User: The target is a DUF632 domain-containing protein from Phaseolus angularis, possibly just one domain of it.

Target sequence: MEEYIEEQEERWRSMEFGERHHALVKQMKDHIAMQEEAVKHWKGSFSQLAMLANGAIEDVPKMVLDAEATTHFCNPPPEIMLFINHCKWLVGEMKAFIAQVRK

Starting binder: MEEEEEEIEGETEEERFRRRARKFLQARIELYDKLKAILKLLKEKGIASPEIERRIKRRIERNKREIDFLISLLEA

Computed backbone of the complex, before any changes:
């Protein structure tokens, strides 16, 4: 009687262990699939940021030329100089971002 | 180096994207505000041609569209 009960408990434990092992393997496969989908999504998202950075690299230097055209080469107002410096910084940041994305 | 910010340990791809997008957004907002200030200054002093004023207005409008787009990316 007791041996039969112990055999059933071991069988239940073995089945429970096997079911837990199978569930773990499935969970790992599902996690990997989710990670692969996330990589695809964020690659597209970073491509959008790269397009914005390329647009700034093209357009922002034209803003510097417009601002410089207003200064007559002497004594530019401080607001214009701050704007020019910000534009130069922004172009540098966008170029660094593009270089990093292409790695 | 300026690229060290891109190597925040334990950062997910979502967190990295949002951090960089916020940086771009802040830079664009500052540019937008400065462009508006410059346009106001040029009008007050009367020192820019109508052509230069039109180009600055177009750049203000482009910056606004870029800001709106970046906000939509961060809200997604």
């Amino acid at each position: 009687m007791e041996e039969y009960i112990e055999e059933q408990e071991e069988r239940w434990r073995s089945m429970e262990f096997g079911e837990r092992h199978h569930a773990l393997v499935k969970q790992m496969k599902d996690h990997i699939a989710m990670q692969e989908e996330a990589v695809k999504h964020w690659k597209g998202s970073f491509s959008q940021l790269a397009m914005l950075a390329n647009g700034a690299i093209e357009d922002v230097p034209k803003m510097v030329l417009d601002a410089e055209a207003t200064t007559h080469f002497c004594n530019p107002p401080p607001e214009i100089m701050l704007f020019i410096n910000h534009c130069k910084w922004l172009v540098g940041e966008m170029k660094a971002f593009i270089a990093q994305v292409r790695k | 180096m300026e690229e060290e910010e891109e190597e925040i340990e334990g950062e997910t791809e979502e967190e990295r994207f949002r951090r960089r997008a916020r940086k771009f957004l802040q830079a664009r907002i500052e540019l937008y505000d400065k462009l508006k200030a410059i346009l106001k200054l040029l009008k007050e002093k009367g020192i820019a041609s109508p052509e230069i004023e039109r180009r600055i207005k177009r750049r203000i409008e482009r910056n606004k569209r870029e800001i709106d787009f970046l906000i939509s990316l961060l809200e997604a």

Advisor: All structures and binding outcomes here are predicted, not measured.

User: Does mutating the binder's Glu2 to Ser strengthen or weaken the predicted complex?

Advisor: It weakens it, so the starting design remains the baseline. Glu2 sits in a loop with no steady hold on the target, yet the mutant cannot be placed confidently. The contacts don't explain why.

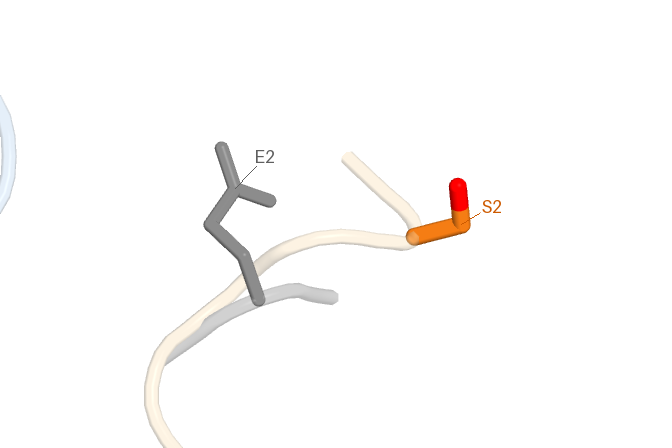
Glu2 to Ser on the earlier pose, with the old side chain gray and the new one orange; target residues, blue in these close-ups, are too distant to appear. Dashes in these pictures mark polar contacts in a single prediction; the text counts only contacts that most of the models share.

User: Summarise the predicted effect of Phe17 to Leu, Ala27 to Ile, Leu31 to Ala and Arg55 to Glu together.

Advisor: Reduced binding, with no reliable pose. In the baseline's first helix, Phe17 lies against target Trp42, Ser45, Phe46 and Leu49, Ala27 meets target His86 and Trp89, and Leu31 touches target Met63, Phe83 and His86. In the second helix, Arg55 forms a salt bridge with target Asp66, which glutamate would probably repel. No single mutation can be blamed.

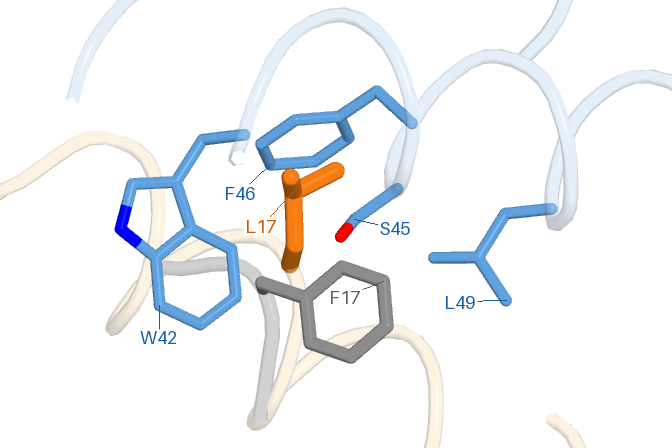
Phe17 to Leu on the earlier pose, with target Trp42, Ser45, Phe46 and Leu49.

User: Can Leu70 to Phe out-bind the baseline?

Advisor: No, it is predicted to fall short. Leu70, in the second helix, rests on target Leu52, while the mutant has no dependable pose. The rigid ring may be too bulky there.

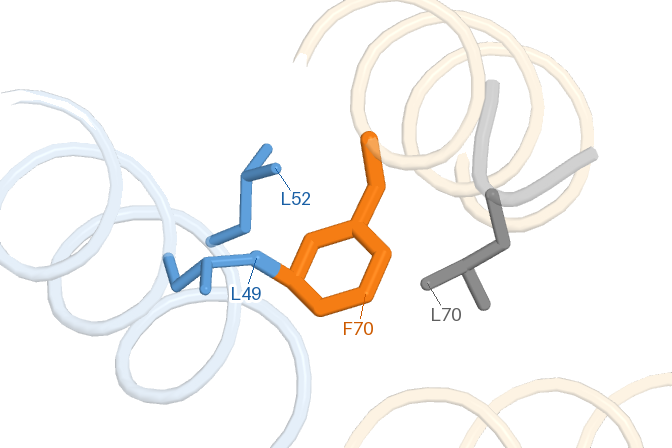
Leu70 to Phe, with target Leu49 and Leu52.

User: Tighter or looser after Ala27 to Gly?

Advisor: Tighter in the prediction, making this the baseline. Position 27 keeps its backbone hydrogen bond to target His86 but loses contact with target Trp89, and binder Ile47 gains a backbone hydrogen bond to target His72. Glycine usually costs helix stability, but removing the methyl may let the helix settle closer.

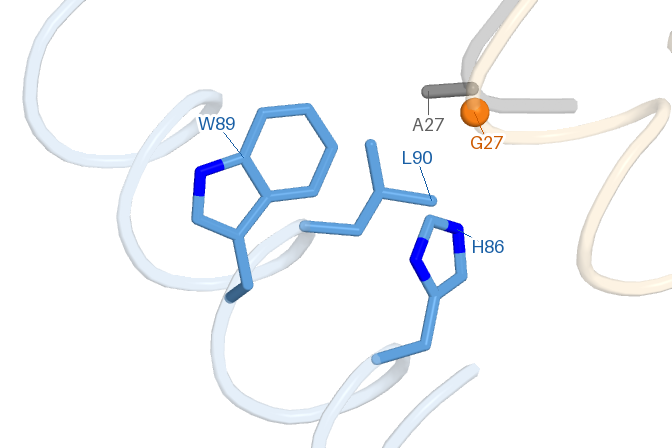
Ala27 to Gly, with target His86, Trp89 and Leu90.

User: So if I introduce Phe69 to Val, does binding go down?

Advisor: No, predicted binding goes up, and valine is carried forward. Both side chains reach target Leu52 from the second helix, while binder Ile52 loses contact with target Ala69. A compact side chain may fit more easily, though the contacts show no clear gain.

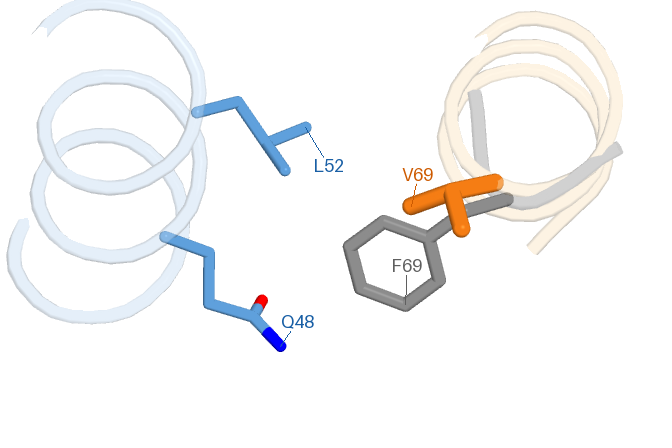
Phe69 to Val, with target Gln48 and Leu52.

User: Does Phe17 to Leu alone strengthen or weaken the complex?

Advisor: It greatly weakens the predicted complex. Phenylalanine spans target Trp42, Ser45, Phe46 and Leu49, whereas leucine yields no trustworthy pose. Hydrophobicity alone seems insufficient, and this aromatic patch probably needs the broad, flat ring.

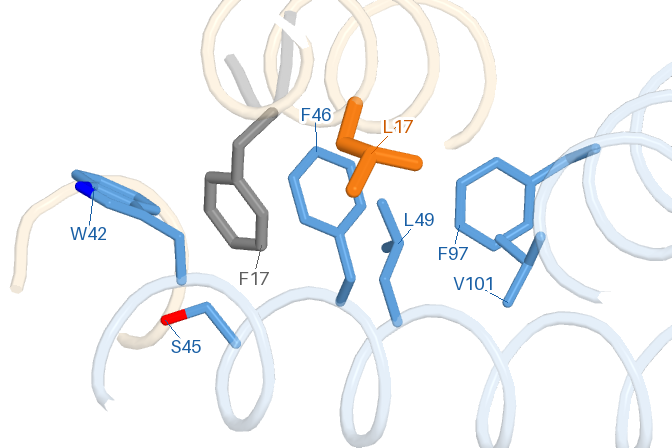
Phe17 to Leu on the earlier pose, with target Trp42, Ser45, Phe46, Leu49, Phe97 and Val101.

User: What is the binding consequence of Glu7 to Asn, Arg16 to Thr, Leu42 to Met and Leu70 to Lys?

Advisor: Sharply reduced predicted binding, with the pose uncertain. In the baseline, loop residue Glu7 only grazes target Gln100, while Arg16, Leu42 and Leu70 lean on target Phe46, Thr70 and Leu52, respectively. A lysine charge beside Leu52 could be costly, but the effects can't be separated.

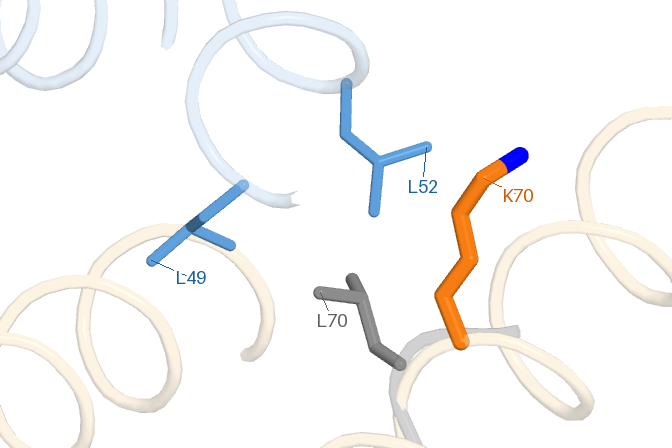
Leu70 to Lys on the earlier pose, with target Leu49 and Leu52.

User: Can the Arg20 to Ile design beat the baseline?

Advisor: Yes, it is predicted to, and it becomes the baseline. Arginine in the first helix touches target Phe97. Isoleucine keeps that contact and adds target Leu49, although binder Phe24 leaves target Ala53. This hydrophobic surface probably prefers a branched hydrocarbon to a charged side chain.

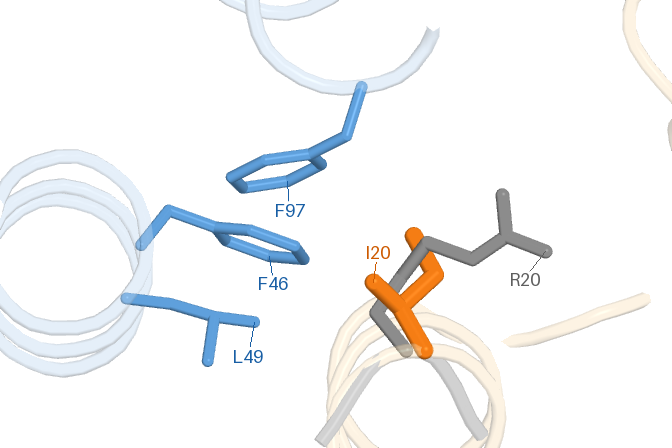
Arg20 to Ile, with target Phe46, Leu49 and Phe97.

User: Tighter or looser with Arg28 to Phe, Arg59 to Tyr, Arg62 to Asn and Glu66 to Asn?

Advisor: Tighter, as modelled, and all four join the baseline. Arg28 only skims the target, whereas Phe28 nestles from the first helix against target Leu52, Ala56, Leu90 and Met94. In the second helix, Tyr59 trades salt bridges with target Asp59 and Asp66 for a hydrogen bond to Asp66, still touching target Met63. Asn62 gives up a salt bridge to target Asp59, and Asn66 sits more firmly on target Leu52. Nearby, binder Leu31 loses target Val60, Cys87 and Leu90. Better hydrophobic burial plausibly outweighs the lost charge pairs, but the credit belongs to the set.

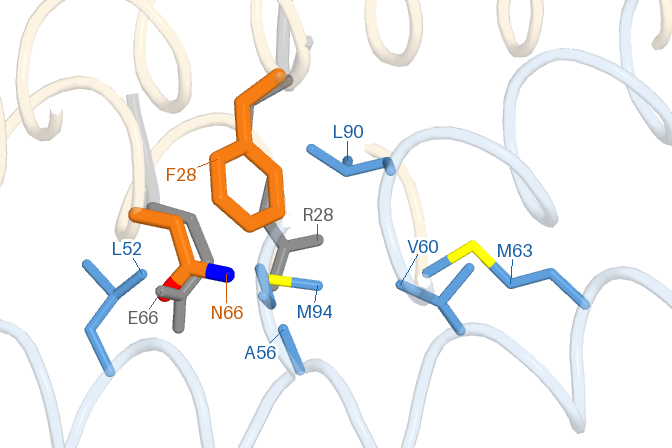
Arg28 to Phe and Glu66 to Asn, with target Leu52, Ala56, Val60, Met63, Leu90 and Met94.

User: If I introduce Glu7 to Arg, Leu31 to Met, Leu35 to Met and Leu41 to Phe, does binding drop?

Advisor: No, it holds about steady in the prediction, and the baseline stays. Position 7 still just brushes target Gln100. Met31 keeps target Phe83 and His86 and adds Val60, Met63, Cys87 and Leu90. However, Met35 loses target Met63, Phe41 loses target Glu79, and binder Lys34 leaves target His86. Gains and losses may cancel.

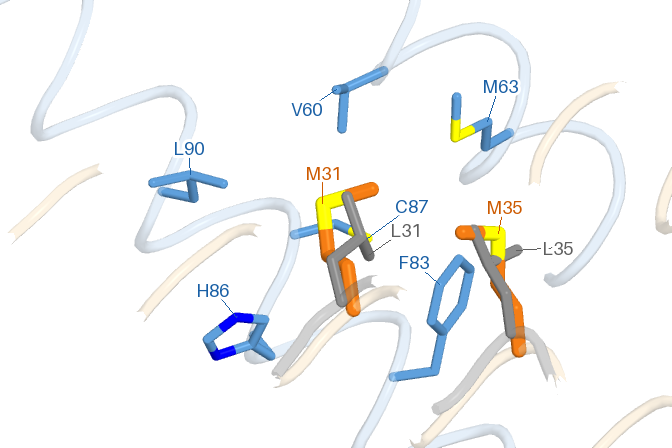
Leu31 to Met and Leu35 to Met, with target Val60, Met63, Phe83, His86, Cys87 and Leu90.

User: Does Ala21 to Lys strengthen or weaken the complex?

Advisor: It is predicted to weaken it. Alanine in the first helix sits against target Leu49, while lysine hardly reaches that residue or target Ser45. Despite new contacts elsewhere, binder Arg16 loses target Phe46 and binder Ile20 loses target Leu49. A long, charged side chain probably disturbs this close fit.

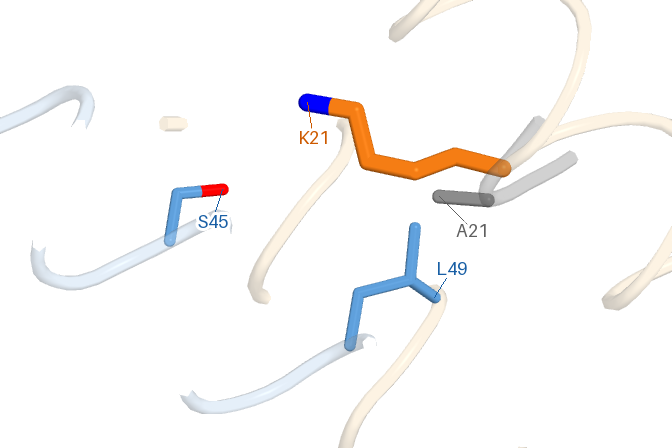
Ala21 to Lys, with target Ser45 and Leu49.

User: Summarise what Asn63 to Thr does to binding.

Advisor: Predicted binding is essentially unaltered, so asparagine stays. Asn63, in the second helix, has no stable target contact, and threonine merely grazes target Met63. Binder Leu31 and Arg55 add packing against target Met63 and Asp66, respectively, without evident benefit. The position seems peripheral.

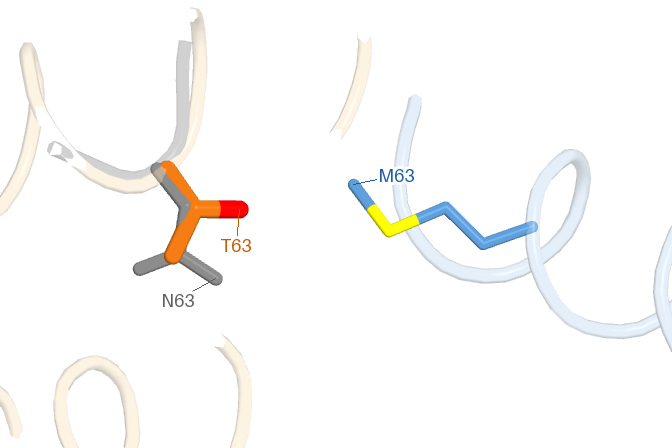
Asn63 to Thr, with target Met63.

User: Can Ile20 to Ser, Phe24 to Ile, Lys34 to Arg and Leu73 to Gln together out-bind the baseline?

Advisor: No, the design is predicted to fall far short, and the pose shifts. Ser20 and Ile24 both lose target Leu49, though Ile24 picks up target Phe46. Arg34 keeps lysine's partners, and position 73 moves from target Gln48 to Trp42, with a hydrogen bond to target Ser45. Binder Phe17 also slips off target Ser45 and Leu49. Eroding the hydrophobic cluster around Leu49 is a plausible cause, though no mutation is isolated.

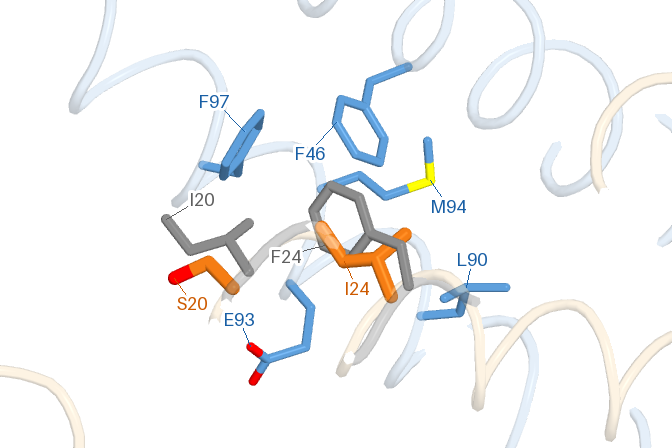
Phe24 to Ile and Ile20 to Ser, with the old binder laid onto the new pose beside target Phe46, Leu90, Glu93, Met94 and Phe97.

User: Tighter or looser after Phe24 to Tyr, Phe28 to Ile, Leu31 to Trp and Ile38 to Gln?

Advisor: Much looser in the model, with a displaced pose. Tyr24 loses target Glu93 and Met94 while gaining Ala53, and Ile28 holds none of phenylalanine's contacts. Trp31 moves from target Phe83 and His86 to Trp89, Leu90 and Met94, and polar Gln38 exchanges target Ile80 for His86. Together they probably spoil the first helix's fit along the hydrophobic surface.

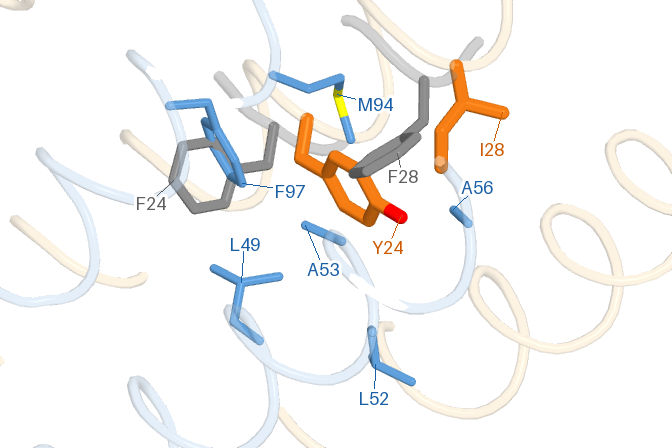
Phe24 to Tyr and Phe28 to Ile, with the old binder laid onto the new pose beside target Leu49, Leu52, Ala53, Ala56, Met94 and Phe97.

User: So with Leu41 to Tyr, does binding go down?

Advisor: No, it is expected to stay about level, and leucine remains. Late in the first helix, leucine touches target Pro77 and Glu79, while tyrosine touches only Pro77. As with phenylalanine earlier, this edge seems to tolerate a ring without rewarding it.

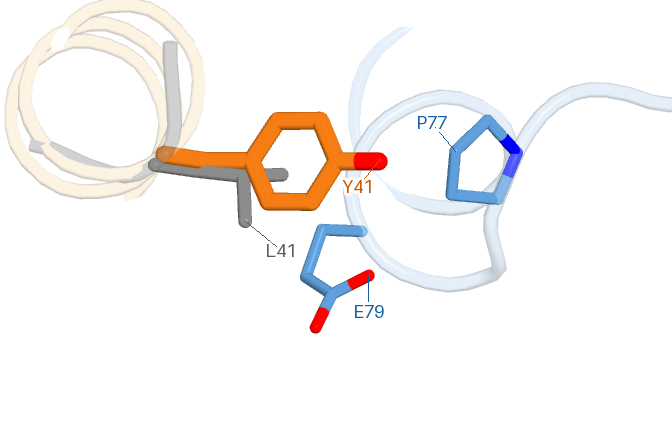
Leu41 to Tyr, with target Pro77 and Glu79.

User: Does Phe17 to Glu strengthen or weaken the complex?

Advisor: It weakens the predicted complex severely. Glutamate keeps target Trp42 and Ser45 but loses Phe46 and Leu49, and binder Arg16 also leaves Phe46. A new hydrogen bond from binder Glu30 to target His86 doesn't compensate. Given the leucine result, losing the ring probably matters beyond adding a charge.

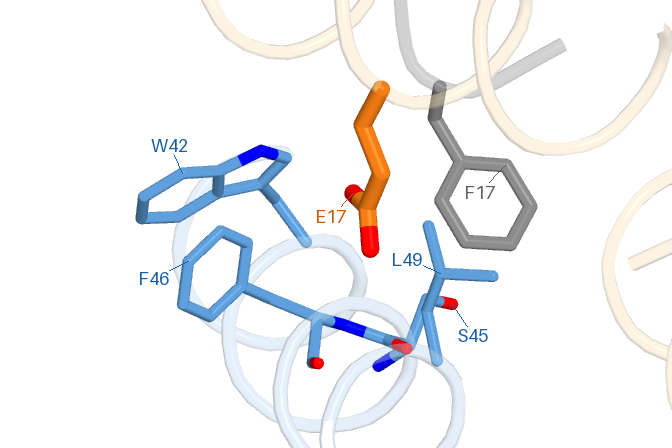
Phe17 to Glu, with target Trp42, Ser45, Phe46 and Leu49.

User: Which design is best overall?

Advisor: The one combining Arg20 to Ile, Ala27 to Gly, Arg28 to Phe, Arg59 to Tyr, Arg62 to Asn, Glu66 to Asn and Phe69 to Val. It has a confident modelled interface and is predicted to bind far better than the start.

Final sequence: MEEEEEEIEGETEEERFRRIARKFLQGFIELYDKLKAILKLLKEKGIASPEIERRIKRYIENNKRNIDVLISLLEA

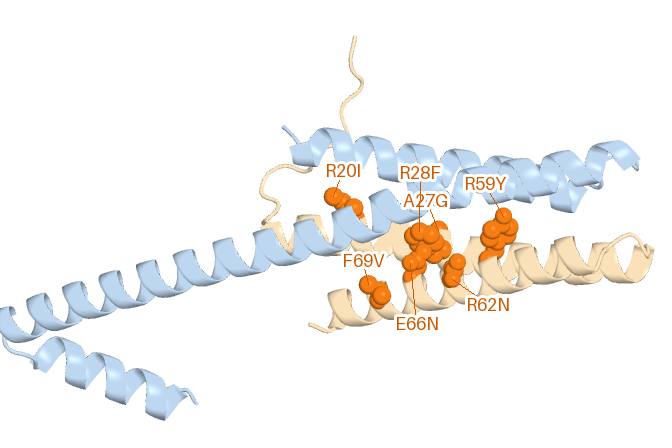
The whole final complex, with the target pale blue, the binder pale orange and side chains that differ from the start as orange spheres.

User: What does this target want from a binder?

Advisor: The predictions favor a hydrophobic stripe along the binder's first helix. It carries aromatic Phe17 against target Trp42, Phe46 and Leu49, branched Ile20 against target Leu49 and Phe97, and small residues at 21 and 27. Phe24, Phe28, Leu31, Leu35 and Ile38 extend it toward target Phe83, though these are only changed in groups.

On the second helix, the predictions favor moderate-sized aliphatic residues at 69 and 70 beside target Leu52. Polar contacts flank the stripe, with binder Lys23 meeting target Glu93 and binder Arg55 and Tyr59 meeting target Asp66. Positions 41 and 63 appear tolerant.

The predictions argue against removing the ring at 17, placing lysine at 21 or a ring at 70, and reshaping several core positions at once.